# Editing a minibinder against a cytidyltransferase-like protein

The target is a cytidyltransferase-like domain-containing protein from Bacteria candidate phyla.

Target sequence: MHEYNKVKDFVLDCHKKHKKVVFTHGVFDLFHKGHLETLNESKTFGNILIVGVDSDRLVKNLKGLSRPIINDIDRLEVVENIKVVDISFILKPSGKEIGNLHEYFKSLYKYLQVDIVTSGNPSEYCIDQQSICDELGIEYRLAGEKVVETTTDIIERIKAN

Starting binder: MTEEEIKELEKEVRERLKDKVSPKTMELLLEMLRYFVKSGYSSDKILEKLEDMAERARKRRKQ

A model of the two together, with the target as the first chain:
Amino acid sequence: MHEYNKVKDFVLDCHKKHKKVVFTHGVFDLFHKGHLETLNESKTFGNILIVGVDSDRLVKNLKGLSRPIINDIDRLEVVENIKVVDISFILKPSGKEIGNLHEYFKSLYKYLQVDIVTSGNPSEYCIDQQSICDELGIEYRLAGEKVVETTTDIIERIKAN
Amino acid sequence: MTEEEIKELEKEVRERLKDKVSPKTMELLLEMLRYFVKSGYSSDKILEKLEDMAERARKRRKQ
Repeated sequence: MHEYNKVKDFVLDCHKKHKKVVFTHGVFDLFHKGHLETLNESKTFGNILIVGVDSDRLVKNLKGLSRPIINDIDRLEVVENIKVVDISFILKPSGKEIGNLHEYFKSLYKYLQVDIVTSGNPSEYCIDQQSICDELGIEYRLAGEKVVETTTDIIERIKAN
Repeated sequence: MTEEEIKELEKEVRERLKDKVSPKTMELLLEMLRYFVKSGYSSDKILEKLEDMAERARKRRKQ
């Protein structure tokens, strides 16, 4: 977790200033309105929004070798320029850590000491994230509008045309 | 789906999964249910998706 020490120091400084820190993380590939609505609503839950962007390696594990479409550095640059995002960084679990993402995210949330974790698109990963947050005493919330086209939906529509 | 149909689906989900997930996880699943309704899925498909998600989440914690 020491690779995230600058993010942790930022969070600790926010707490010294009595600011509530919201953390969300995801792929943010082919950035679309659903992503924006997740970030906008997440920001409303606290004072500071920090965003983790999944590394290319993590995305290939989650979505398969054909994803992501946009590399992690470019995805990070898009996210860090969204108005409500205070800081963003790349999540790069090692090969060993990818083998146990439950423990990776539990260690990450504990290390960063964030106040609220949010997720956008519903999946079984949201259930696991809620479980981690419950164990750590962190508030967990879904964020964003629930009627949006996903990155997968966009790709499938392009292929069908 | 009408609101009445949604509430009936919520009752079915609660009945099927009450002994398989915690109360907090149940409320999360019911929030997801409304997402899938807005996405245009049928009641049967939504039930299948929520059951699959709960089972996969359980298996991931045991690995």

All structures and binding outcomes here are computed predictions, not experimental measurements.

## Round 1: Met53 to Arg

The starting binder is the first template, the design that edits are made on and compared with. Its Met53, in helix 3, rests against the target's Ser123 and Glu124. (Throughout, residues numbered above 100 are the target's, and the rest are the binder's.)

With Arg here, the design is predicted to bind far worse, and no reliable complex emerges. Although Glu124 offers an opposite charge, the spot may be too enclosed for a long, charged side chain.

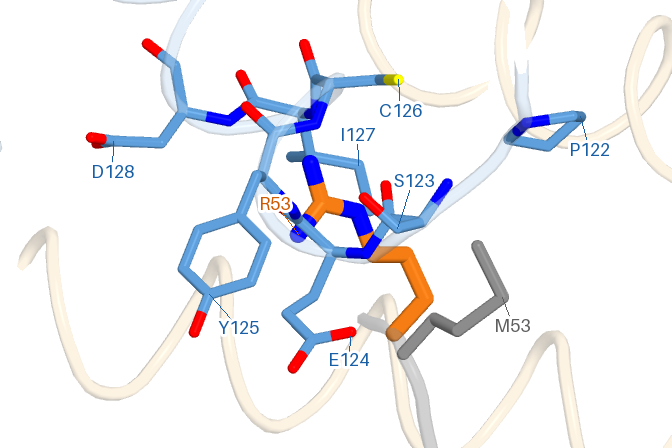
Met53 to Arg, overlaid on the template's pose near Ser123 and Glu124, with the old side chain gray, the new one orange and target residues blue. Each close-up shows one of several predicted models, with close polar atoms joined by dashes; some don't hold up in repeat predictions, and the text doesn't count them.

## Round 2: Phe36 to His, Ser39 to Leu

Both positions lie in the binder's helix 2. Phe36 leans on the target's Pro122, while Ser39 only grazes Lys146.

The pair is predicted to bind much worse, with no dependable placement on the target. Aromatic rings sit well against proline, and the more polar His may be a poorer partner, but crowding from Leu39 could also be responsible.

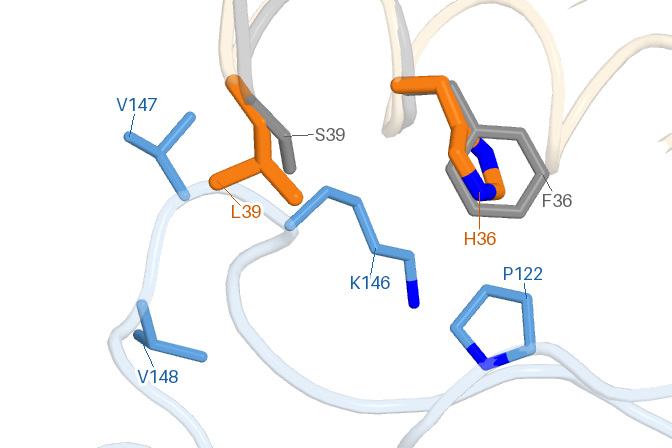
Phe36 to His and Ser39 to Leu, overlaid on the template's pose near Pro122, Lys146 and Val147.

## Round 3: Arg60 to Asp

Arg60, toward the end of helix 3, lies against the target's Tyr125.

Reversing its charge gives a design predicted to bind far worse, whose position on the target is uncertain. This stretch of the target includes the acidic Glu124 and Asp128, which probably repel another carboxylate.

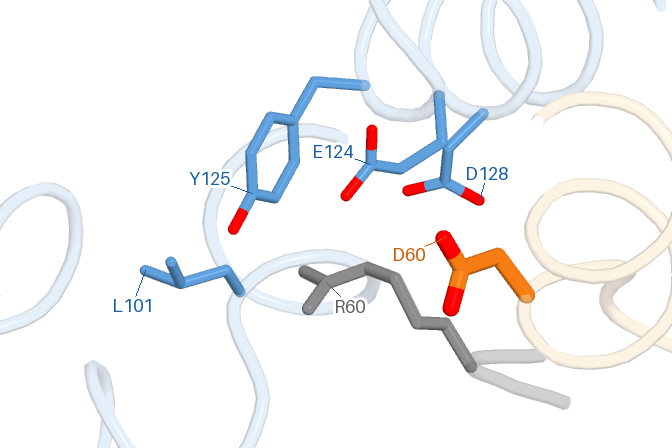
Arg60 to Asp, overlaid on the template's pose near Glu124, Tyr125 and Asp128.

## Round 4: Leu29 to Arg, Met53 to Phe

Leu29 in helix 2 brushes the target's Ile127, and Met53 meets Ser123 and Glu124.

This variant is predicted to bind much worse and finds no convincing fit. A charge beside the hydrophobic Ile127 could be costly, as could a rigid ring in place of flexible Met. The two effects cannot be separated.

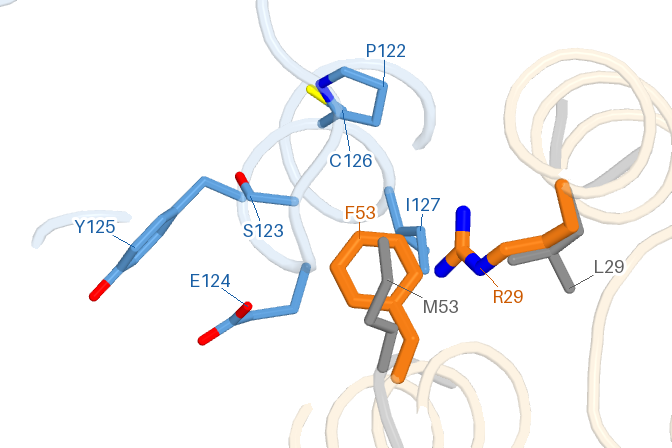
Leu29 to Arg and Met53 to Phe, overlaid on the template's pose near Ser123, Glu124 and Ile127.

## Round 5: Phe36 to Pro

This time Phe36, which covers the target's Pro122, changes alone.

The result is predicted to bind far worse, and the complex cannot be modelled reliably. Proline removes the aromatic surface and lacks the backbone NH that a helix needs, so it likely distorts helix 2 as well.

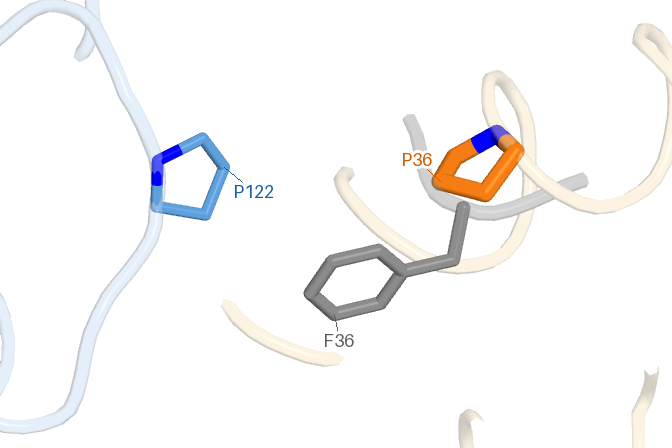
Phe36 to Pro, overlaid on the template's pose beside Pro122.

## Round 6: Lys24 to Asn, Tyr35 to Lys

Early in helix 2, Lys24 forms a salt bridge with the target's Asp134 and a backbone hydrogen bond with Gln130. Tyr35 sits against Pro122 and Lys146.

Together the edits are predicted to bind better, and this design becomes the template.

Asn24 keeps the Gln130 bond and hydrogen-bonds to Asp134. Lys35 runs along Leu142 and Lys146 and bonds to the backbone of Gly144. Nearby, binder Phe36 now touches Val147, and Ser39 bonds to that residue's backbone. Lysine plausibly suits this target loop because its amine can reach exposed carbonyls, though Asn24 may share the credit.

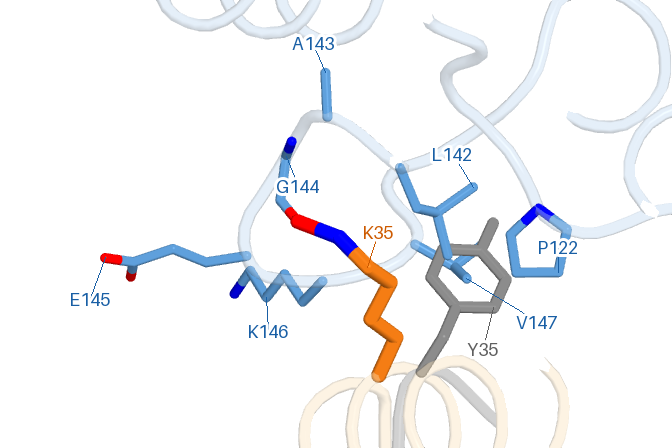
Tyr35 to Lys, shown with Pro122, Leu142, Gly144 and Lys146.

## Round 7: Lys35 to Val, Ala54 to Gly

Lys35 contacts the target's Leu142, Lys146 and Gly144 backbone. Ala54 in helix 3 has only slight contact with Ile127.

The variant is predicted to bind far worse, and its docking is unresolved. Val has neither the reach nor the amine of Lys, and Gly tends to loosen helices, so either edit could be the cause.

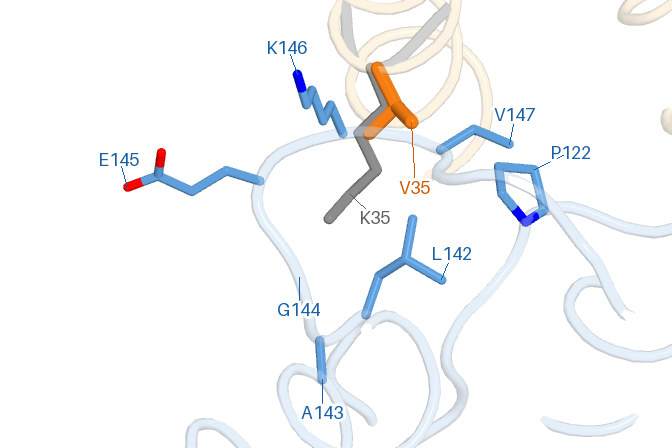
Lys35 to Val, overlaid on the template's pose near Leu142, Gly144 and Lys146.

## Round 8: Thr25 to Gln, Arg56 to Tyr

Thr25 in helix 2 touches the target's Ile127 and hydrogen-bonds to Gln130. Arg56 in helix 3 makes a salt bridge with Glu124.

This combination is predicted to bind better and takes over as the template.

Gln25 only skims Ile127 and Gln130, but Tyr56 spreads across Glu124, Ile127 and Asp128, hydrogen-bonding to Asp128. Binder Arg60 leaves Tyr125 for a salt bridge with Asp128, and Leu28 picks up Cys126. A ring with a polar tip seems well matched to this partly hydrophobic, partly acidic helix, although Tyr56 is not tested alone.

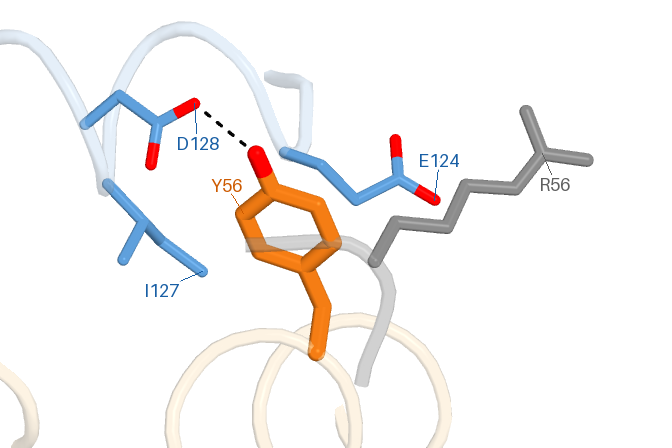
Arg56 to Tyr, shown with Glu124, Ile127 and Asp128.

## Round 9: Leu28 to Phe, Arg60 to Ala

Leu28 in helix 2 nestles among the target's Cys126, Ile127, Gln130, Tyr140 and Leu142. Arg60 pairs with Asp128.

The edited design is predicted to bind much worse.

Phe28 keeps the same neighbors, while Ala60 gives up the salt bridge and touches His102. Binder Gln25 and Leu29 gain contact with Ile127, but Asn24 loses its Gln130 bond and Tyr56 lets go of Ile127 and its Asp128 bond. The larger ring may shift the helices, compounding the loss of charge.

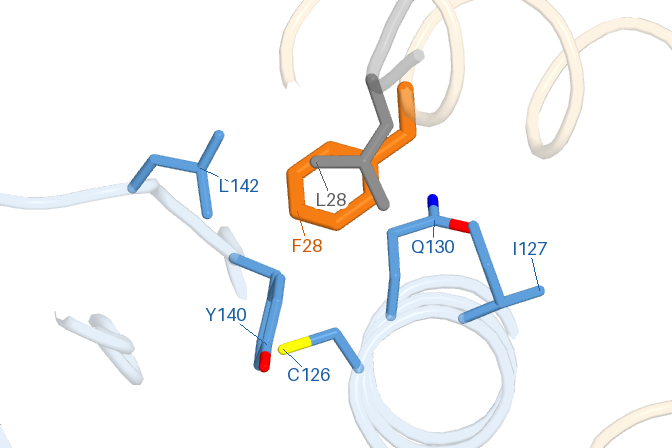
Leu28 to Phe, shown with Cys126, Ile127, Gln130, Tyr140 and Leu142.

## Round 10: Asn24 to Thr, Ser39 to Ala

Asn24 hydrogen-bonds to the target's Gln130 and Asp134. Farther along helix 2, Ser39 bonds to the backbone of Val147.

With both replaced, the design is predicted to bind worse.

Thr24 and Ala39 still touch Gln130 and Val147, respectively, but those bonds are gone. Binder Lys35 gains a backbone bond to Val147 while losing Pro122 and a bond to Ala143. Polar anchors at either end of the helix probably help hold it in place.

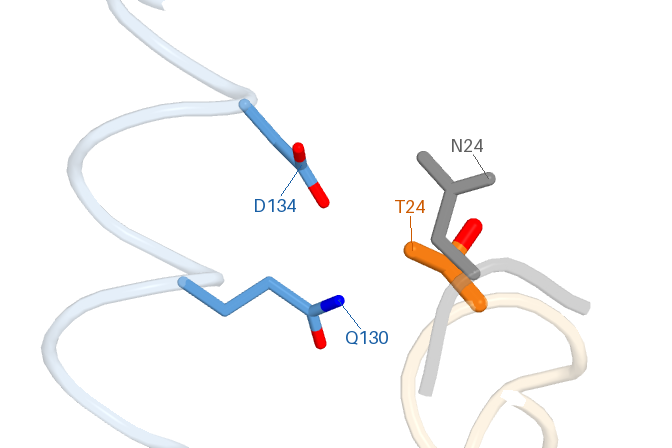
Asn24 to Thr, shown with Gln130 and Asp134.

## Round 11: Gln25 to Phe

Gln25 makes only glancing contact with the target's Ile127 and Gln130.

Phe in its place is predicted to bind far worse, leaving no trustworthy complex. Light contact need not mean spare room, and a rigid ring may collide with the target helix.

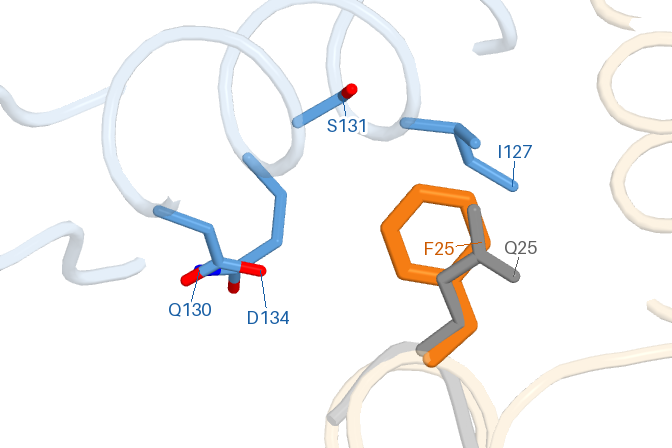
Gln25 to Phe, shown with Ile127, Gln130, Ser131 and Asp134.

## Round 12: Met53 to Leu

In the current template, Met53 touches the target's Pro122, Ser123 and Ile127.

The Leu version is predicted to bind better, so it is carried forward as the template.

Leu53 settles against Ser123 and Glu124, and binder Ala57 loses touch with Ile127. The contacts alone do not explain the gain. Leu may offer a compact, less floppy hydrophobic fit, consistent with the poor showing of the larger Arg and Phe variants.

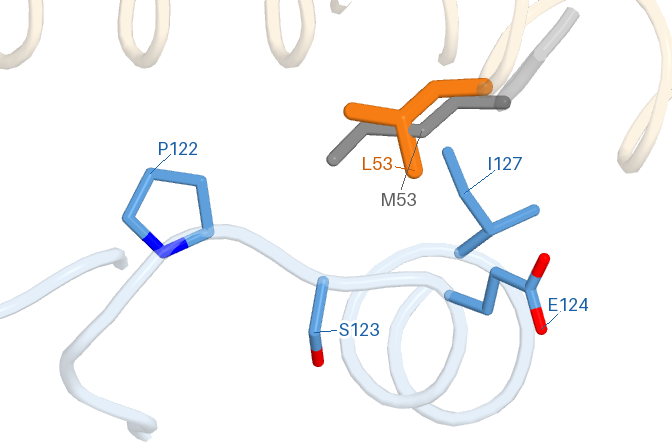
Met53 to Leu, shown with Pro122, Ser123, Glu124 and Ile127.

## Round 13: Tyr41 to Trp

Tyr41, in the binder loop after helix 2, just reaches the target's Val147.

With Trp, the design is predicted to bind about as well, and the template stays. Trp41 makes no lasting target contact, suggesting that this position lies outside the working interface.

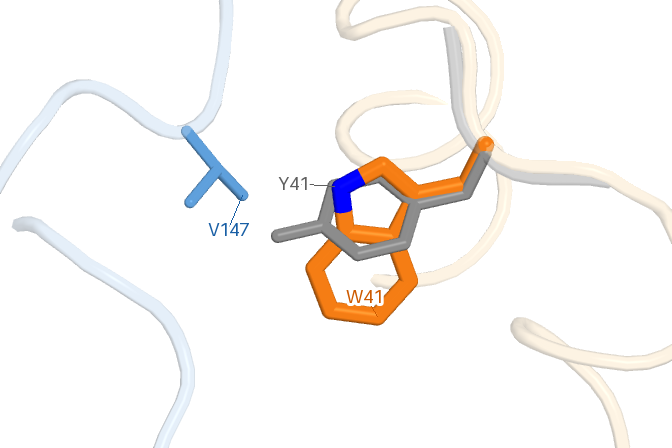
Tyr41 to Trp, shown with Val147.

## Round 14: Met32 to Leu, Lys35 to Asn

Met32 in helix 2 rests on the target's Pro122 and Cys126. Lys35 now bonds to the backbones of Gly120, Ala143 and Gly144, and touches Pro122, Leu142, Glu145 and Lys146.

These edits yield a design predicted to bind far worse.

Leu32 keeps Pro122 but trades Cys126 for Leu142, and Asn35 touches only Asn121. The Asn24 bond to Gln130 and the Tyr56 bond to Asp128 also disappear. Asn is probably too short to stand in for Lys, though Leu32 may contribute.

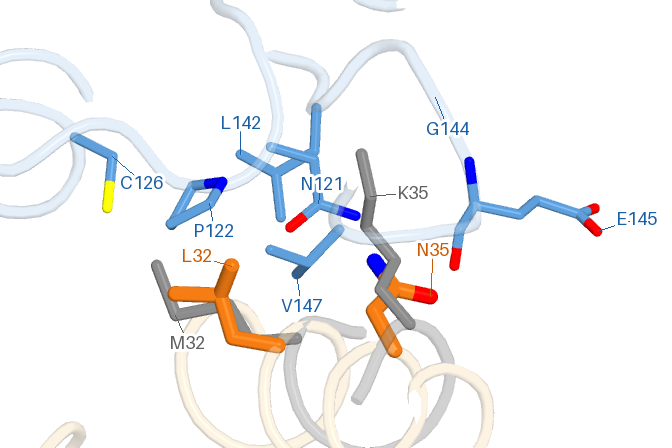
Met32 to Leu and Lys35 to Asn, shown with Asn121, Pro122, Cys126, Leu142 and Gly144.

## Round 15: Val37 to Ala, Arg60 to Lys

Val37 in helix 2 has no persistent contact with the target, while Arg60 forms the salt bridge to Asp128.

Predicted binding is essentially unchanged, and neither edit is kept. Ala37 also stays clear of the target, and Lys60 preserves the bridge. Either long, positive side chain appears to serve here.

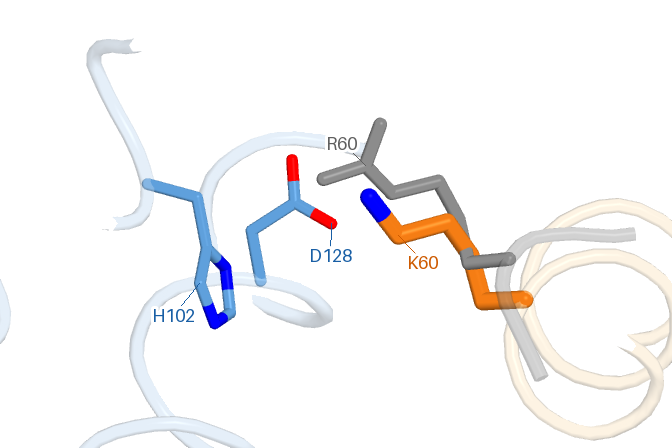
Arg60 to Lys, shown with His102 and Asp128.

## Round 16: Met32 to Val

Met32, which spans the target's Pro122 and Cys126, now changes by itself.

The Val design is predicted to bind much worse. Val32 retains only Pro122, and binder Glu31 loses Leu142. Since both Val and Leu miss Cys126, the long, unbranched shape of Met probably matters beyond its hydrophobicity.

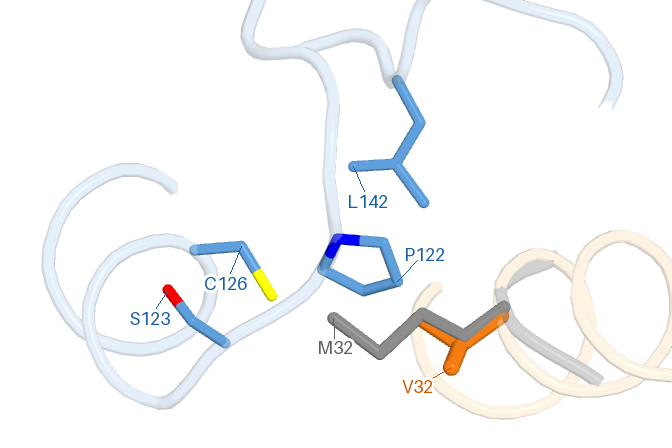
Met32 to Val, shown with Pro122, Ser123, Cys126 and Leu142.

## Round 17: Glu31 to Asp, Tyr56 to Phe

Glu31 in helix 2 lies along the target's Leu142. Tyr56 covers Glu124 and Ile127 and hydrogen-bonds to Asp128.

The resulting design is predicted to bind far worse.

The shorter Asp31 scarcely reaches Leu142. Phe56 keeps Glu124 and Ile127 but, lacking a hydroxyl, loses Asp128. That bond may be important, although Asp is also a weaker helix former than Glu.

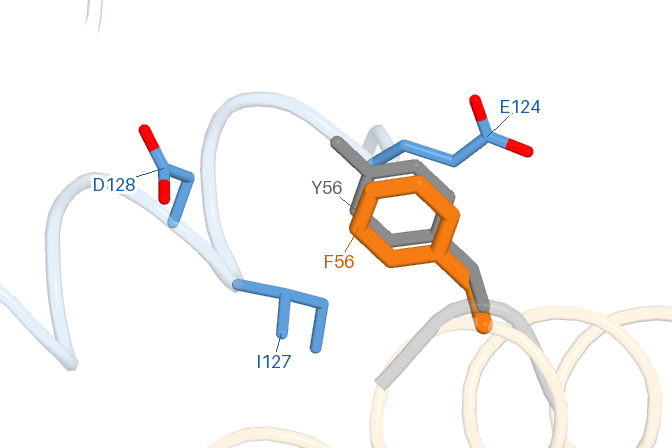
Tyr56 to Phe, shown with Glu124, Ile127 and Asp128.

## Round 18: Gln25 to Asn

This edit shortens Gln25, which lightly touches the target's Ile127 and Gln130, by one carbon.

Asn is predicted to bind worse, even though it hydrogen-bonds to Gln130. The contacts do not account for the drop, but Asn's lower preference for helices might.

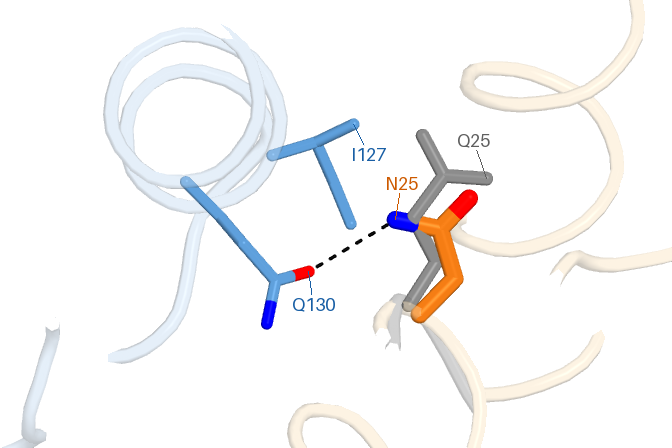
Gln25 to Asn, shown with Ile127 and Gln130.

## Round 19: Gln25 to Trp

The same Gln25, at the edge of the target's Ile127 and Gln130, is exchanged for an indole ring.

This design is predicted to bind far worse, with no credible binding arrangement. As with Phe, the likely problem is too much rigid bulk beside the target helix.

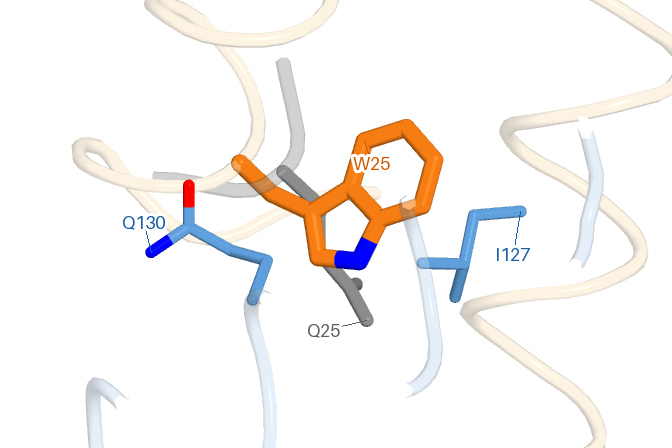
Gln25 to Trp, shown with Ile127 and Gln130.

## The final design

The best design is the template from round 12, which carries Lys24 to Asn, Thr25 to Gln, Tyr35 to Lys, Met53 to Leu and Arg56 to Tyr. It is predicted to bind far better than the starting binder, and its interface is modelled with confidence.

Final binder: MTEEEIKELEKEVRERLKDKVSPNQMELLLEMLRKFVKSGYSSDKILEKLEDLAEYARKRRKQ

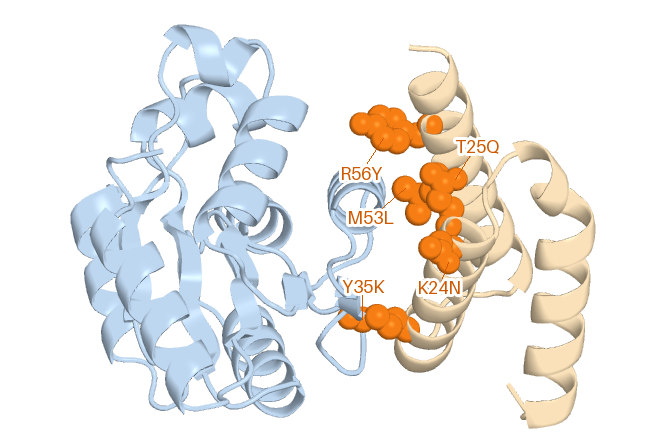
The whole final complex, with the target pale blue, the binder pale orange and the side chains that differ from the start as orange spheres.

## What this target wants from a binder

The predictions favor a hydrophobic center on binder helix 2, with Leu28 among the target's Cys126, Ile127, Tyr140 and Leu142, a long Met32 spanning Pro122 and Cys126, and an aromatic Phe36 over Pro122 and Val147. Glu31 adds contact with Leu142.

Around that center, they favor polar side chains of the proper reach: Asn24 at the target's Gln130 and Asp134, Lys35 extending to the backbones of Gly120, Ala143 and Gly144, and Ser39 at the Val147 backbone. Binder Lys38 also pairs with Glu145. On helix 3, the preferred set is a compact Leu53 against Ser123 and Glu124, a Tyr56 that covers Ile127 and bonds to Asp128, and Arg or Lys at 60 facing that same aspartate.

Among binder positions, the predictions argue against aromatic bulk or Asn at 25, Val at 32, Pro at 36, Arg at 53 and Asp at 60. Short side chains at 35, Phe at 28 and removal of the Tyr56 hydroxyl also look unfavorable, though each appears only alongside another edit.